User: A tryptophan sits on one strand of this site on SepF, a bacterial cell division protein, and a 73-residue minibinder is designed against that surface.

Target sequence: MVQHHSPINPIVPNYKDFEIVVLEIHSEQDTEKALQILRQRKPVILKLTRLKPEKAQRVVDWMAGGTHAIDGRTLWIGEQTFLFVPSSVQIVSSKNKPVSISPQVVKK

Starting binder: SGPMTPEEELEFVVLAVQVLRARGETELALEIARDSYDFFKAKEGRLSGDARAVLEELRAVIEELEREVRAAQ

Computed backbone of the complex, before any changes:
């Protein structure tokens, strides 16, 4: 299964085939490590709760710029928690979600 | 493409939490899930029905993780 250059099918994912790296950032210098992981086509969750707000903002701006440079996406997913997703990882939303089971009229 | 919708963000959160859970990182998965749930719950009035459905899915995953964390003690 090729994750970095093929769309994934989110309907039936095998979660063990994915890797997500979670990093707690203790200093602005940790940003380079996070960018290296993202360049390897691995999604990165950054927890910035240990940084003062102004430093956290600089880290986020740096990561967002690096993420944008590789056509990735930046998601704000919690208080001072961010997810950076490389372009090779996609979720096909809403159109492909299973519908609720409901009684149906069988077509003739 | 354009900015992600809250529904899409929540779908990525559920994916991330389930990946962490499947790899045995149950406490970390729970921490991330709870933080994200509170974050999106605080703006629930601005969420679409589809986004709220995914938020409820995240809530159910949190409850499963809480049982798993307790069972590991």

How do they meet?

Expert: The binder's first two helices lie across the target's strands and neighboring loops. All structures and effects here are model predictions, with no experiment behind them. Each mutant is compared with the parent sequence, the best binder up to that point.

User: What does V19F do?

Expert: V19F gives a large predicted loss. On helix 1, binder Val19 nestles against target Tyr15, Phe18 and Ile20. Phenylalanine loses Tyr15 and the binder shifts, pulling its Phe12 off target Leu75 and Val85. The ring is probably too bulky here.

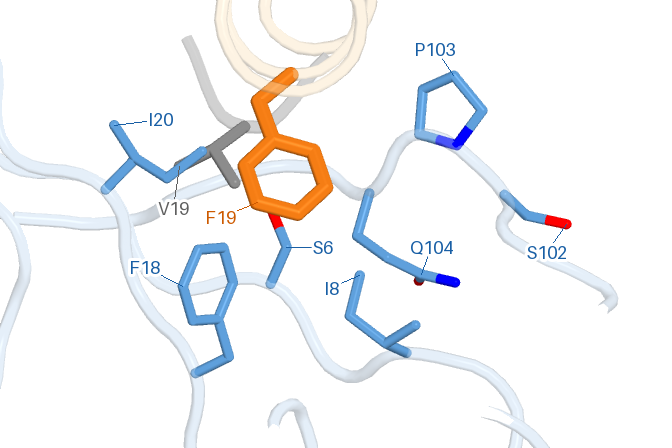
V19F near target Phe18 and Ile20, with the old side chain gray, the new one orange and target residues blue. Each close-up shows one of several predicted models, with close polar atoms joined by dashes; only those that persist from model to model count as bonds in the text.

User: What about F12Y with F40R?

Expert: This mutant ranks better and becomes the parent sequence. Binder Tyr12 keeps most of the ring's nonpolar contacts and adds a hydrogen bond to the backbone of target Val89. On helix 2, Phe40 lies against target Ile77, whereas its arginine replacement only grazes target Trp76. Neither substitution can be credited alone.

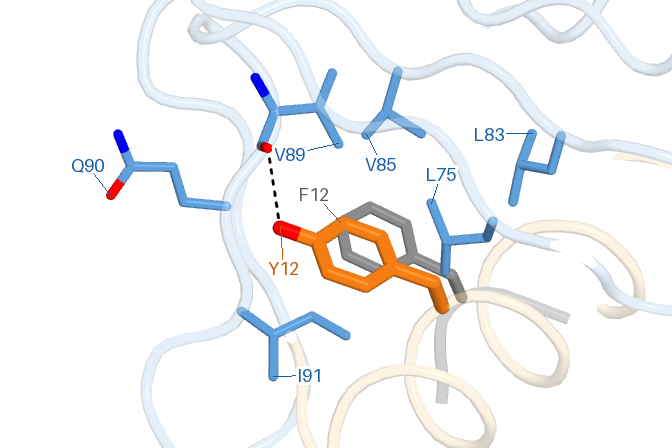
F12Y among target Leu75, Leu83, Val85, Val89 and Ile91.

User: And M4P?

Expert: M4P is a predicted gain and is carried forward. In the binder's opening loop, proline keeps methionine's contact with target Leu75 but leaves target Arg73, which now forms a salt bridge with binder Glu8. Binder Glu9 also gains a hydrogen bond to the target's Trp76 backbone. The compact, rigid residue may help helix 1 settle.

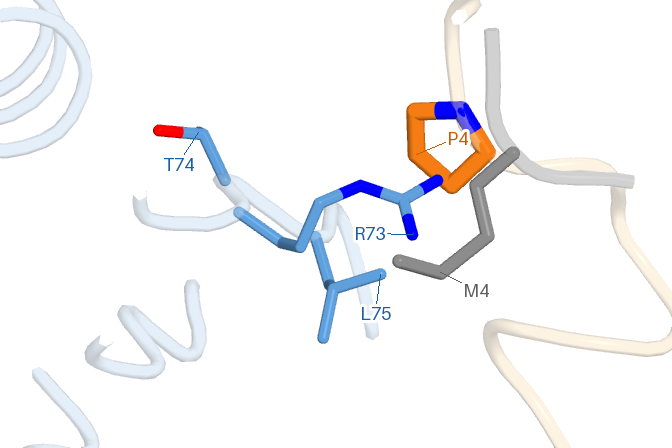
M4P beside target Arg73, Thr74 and Leu75.

User: How do L15H and F39K fare?

Expert: Together they rank far lower. Binder His15 retains leucine's partners, target Tyr15 and Ile91, and reaches others, but puts a polar ring in largely nonpolar surroundings. Binder Lys39 bonds to the target's Trp76 backbone while losing phenylalanine's contacts with Ile77 and Glu79. Either substitution could be responsible.

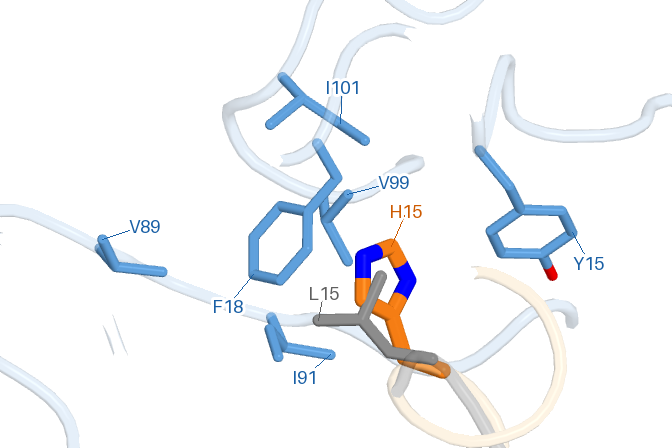
L15H among target Tyr15, Phe18, Ile91, Val99 and Ile101.

User: What happens with A16T and F39E?

Expert: The pair is predicted to destabilize the complex greatly. Binder Thr16 presses on target Ile20 and Ile45, which alanine hardly reaches. Binder Phe39 spans target Trp76 through Glu79, but glutamate keeps only Trp76. Lost ring packing and repulsion from Glu79 are plausible causes, though threonine may contribute.

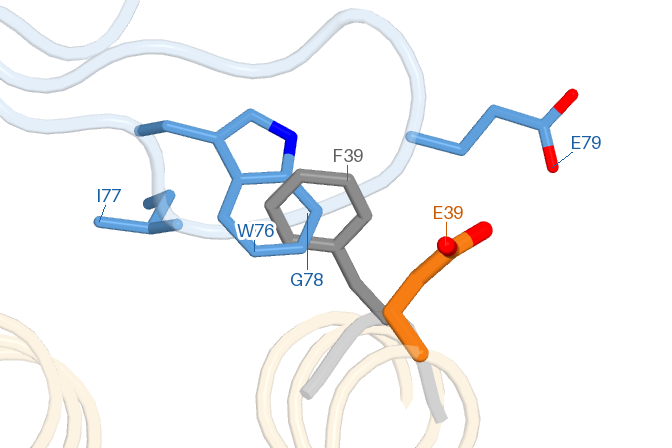
F39E beside target Trp76, Ile77, Gly78 and Glu79.

User: And E9L with A22L?

Expert: That mutant is inferior by the score. Binder Leu9 adds contact with target Ile77 but cannot make glutamate's hydrogen bond to the Trp76 backbone, which may be the cost. Binder Leu22 meets target Tyr15, as alanine does.

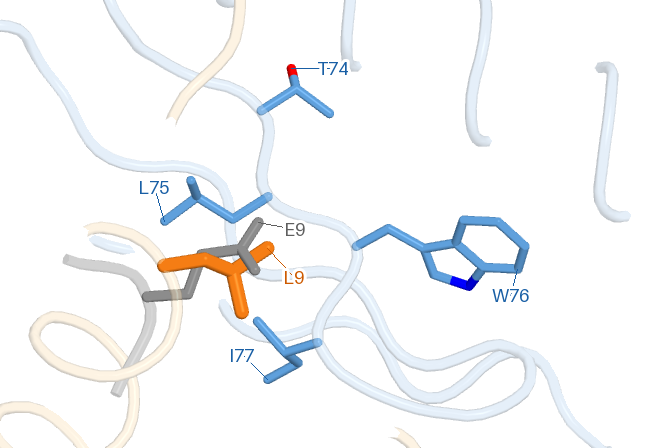
E9L near target Leu75, Trp76 and Ile77.

User: What do P3V and E11R do?

Expert: They leave the ranking about level, so the parent sequence stays. Either residue at binder position 3 merely brushes target Arg73. Binder Arg11 keeps the contact with target Ile91 and adds a hydrogen bond to the Val92 backbone, without evident benefit.

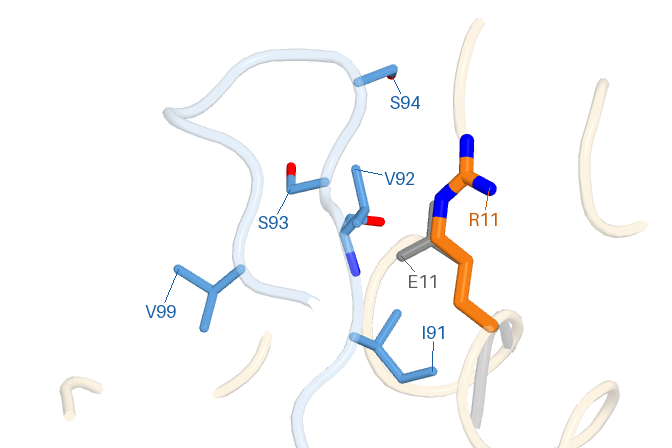
E11R beside target Ile91, Val92 and Ser93.

User: And R40K?

Expert: R40K is essentially neutral and is not kept. In the current parent's model, binder Arg40 donates a hydrogen bond to the target's Trp76 backbone. Lysine, also long and positive, does the same.

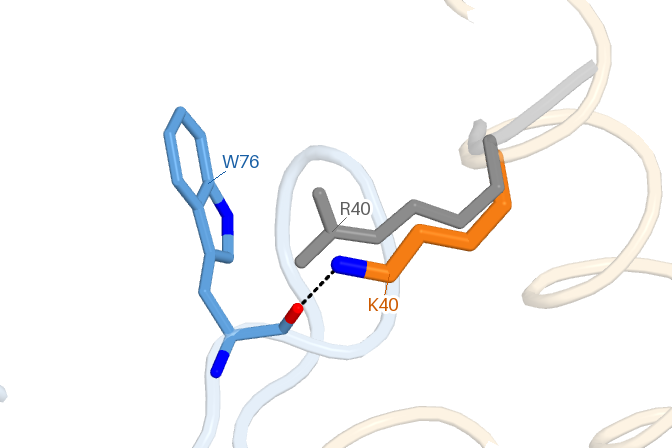
R40K next to target Trp76.

User: How does F39V compare?

Expert: F39V ranks worse. Valine still touches target Trp76, Gly78 and Glu79 but appears too short to reach Ile77. New contacts from binder Asp35 and Arg40 do not compensate.

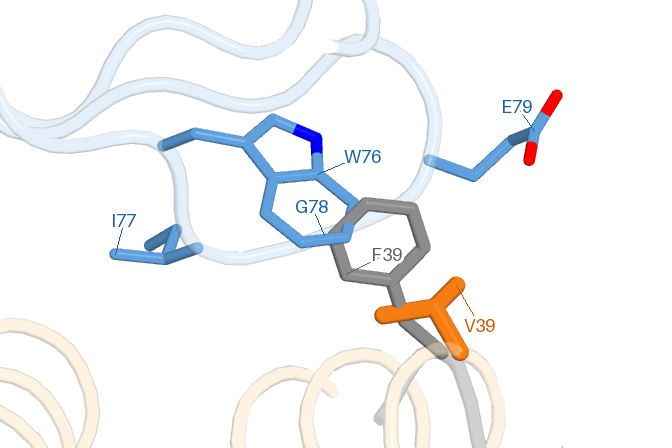
F39V near target Trp76 through Glu79, with the old binder laid onto the new pose.

User: What about A22Y plus D50W?

Expert: The result is a predicted loss. Binder Tyr22 adds target Lys16 to alanine's contact with Tyr15. On helix 3, binder Trp50 trades aspartate's partner, target Lys95, for Ser94 and Val99. Binder Val19 loses target Glu19, but the contacts offer no clear cause.

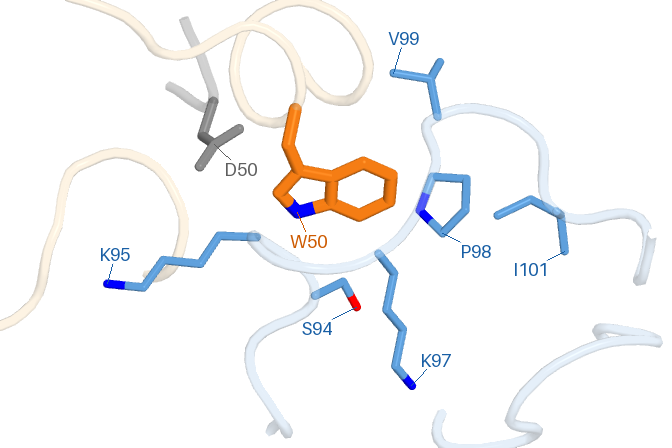
D50W near target Ser94, Lys95 and Val99.

User: And L28Y with D50E?

Expert: This mutant ranks lower. Binder position 28 still rests on target Val22, and position 50 on target Lys95, so the contacts do not explain the drop.

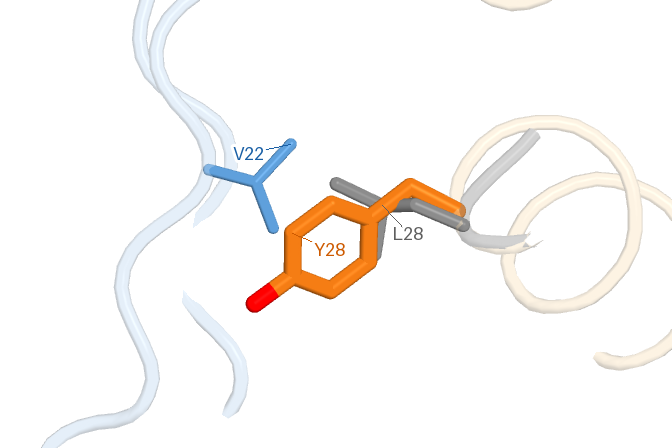
L28Y beside target Val22.

User: What does F39Y do?

Expert: F39Y is predicted to destabilize the complex. Tyrosine keeps the aromatic ring yet loses target Ile77, and binder Arg23 loses its hydrogen bond to the target's Lys16 backbone. The added hydroxyl may make the ring sit differently.

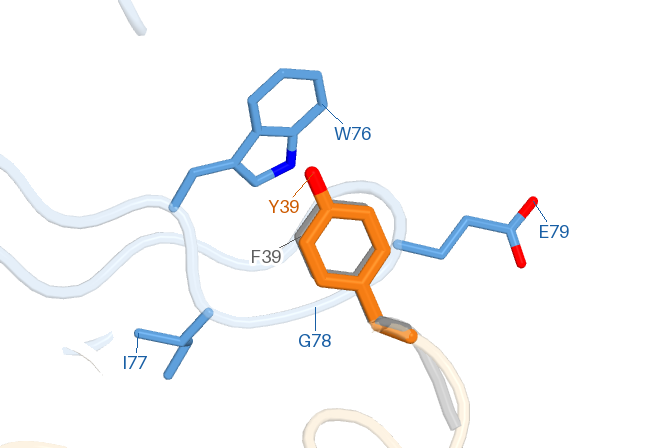
F39Y against target Trp76 through Glu79.

User: How about V13A with L15W?

Expert: The pair is superior by the score and enters the parent sequence. Binder Leu15 touches target Tyr15 and Ile91; tryptophan also reaches Phe18, Ile20, Pro43, Leu83, Val85 and Val89, apparently filling a broad hydrophobic pocket. Binder Ala13 keeps valine's contact with target Ile77. The pocket is a tempting explanation, but neither substitution is tried alone.

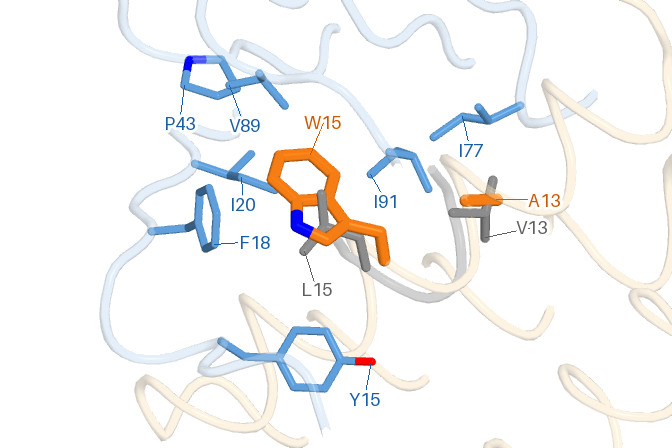
L15W and V13A with target Tyr15, Phe18, Ile20, Pro43, Ile77, Val89 and Ile91.

User: And A13I with F39I?

Expert: They rank worse. Binder Ile13 still meets target Ile77, while binder Ile39 loses both that residue and Glu79. Binder Glu9 also lets go of target Trp76. Crowding at position 13 or the missing ring could account for this.

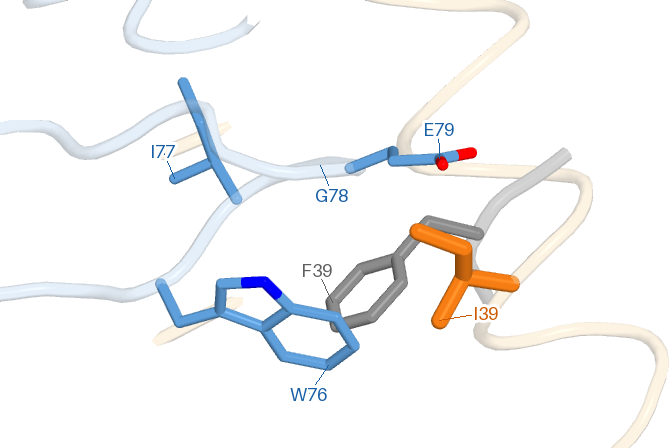
F39I beside target Trp76 through Glu79.

User: What comes of Y12F and W15R?

Expert: A predicted loss follows. Binder Phe12 keeps the ring's packing but lacks tyrosine's hydrogen bond, which in this parent goes to the target's Ile91 backbone. Binder Arg15 retains only Ile91 of tryptophan's partners, probably because its charge suits the pocket poorly.

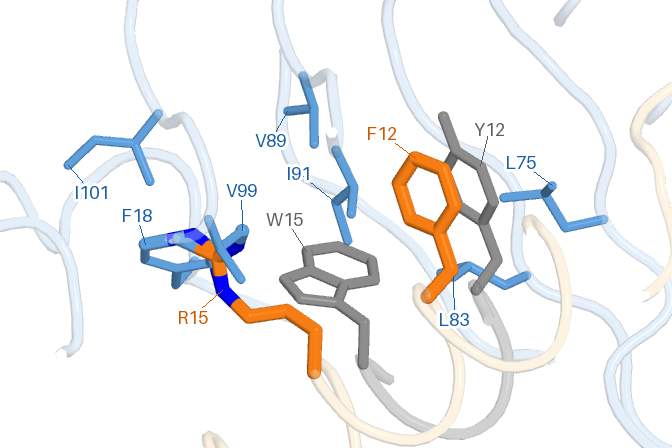
W15R and Y12F among target Phe18, Leu75, Leu83, Val89 and Ile91.

User: And A13I with S36L?

Expert: This mutant is inferior by the score. Binder Ser36 hydrogen-bonds to the backbone of target Ile77, whereas leucine can only lean against that residue. Binder Ile13 touches Ile77 as alanine does, and binder Glu9 again loses target Trp76. Both A13I mutants share that loss, suggesting that isoleucine nudges helix 1, though its effect is not isolated.

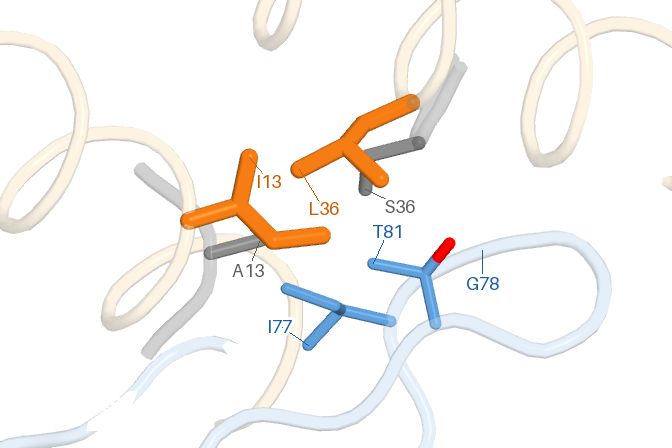
S36L and A13I near target Ile77, Gly78 and Thr81.

User: Which design is best overall?

Expert: The one carrying M4P, F12Y, V13A, L15W and F40R. It ranks far higher than the starting binder, and its interface is predicted with confidence.

Final binder: SGPPTPEEELEYAVWAVQVLRARGETELALEIARDSYDFRKAKEGRLSGDARAVLEELRAVIEELEREVRAAQ

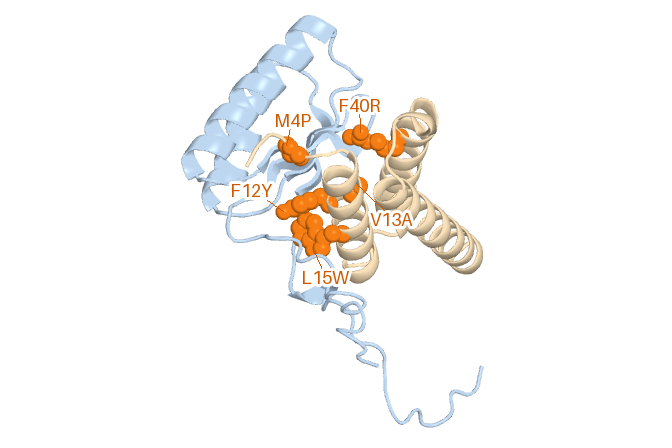
The whole final complex, with the target pale blue, the binder pale orange and side chains that differ from the start as orange spheres.

User: What does this target want from a binder?

Expert: The predictions favor aromatic packing flanked by hydrogen bonds to the target's backbone. On helix 1, that means Trp15 in the hydrophobic pocket, Tyr12 offering both a ring and a hydroxyl, and compact side chains at 13 and 19. Proline is favored at binder position 4, with Glu8 facing target Arg73 and Glu9 bonding to target Trp76.

On helix 2, they favor Phe39 across target Trp76 through Glu79; every mutant replacing it loses that position's Ile77 contact and ranks lower. Binder Asp35 and Ser36 supply short polar groups for the same stretch, and arginine or lysine serves at 40.

They disfavor a bulky ring at binder position 19. With less certainty, since these substitutions come in pairs, they also disfavor polar or charged residues at 15 and leucine in place of the hydrogen-bonding side chains at 9 and 36.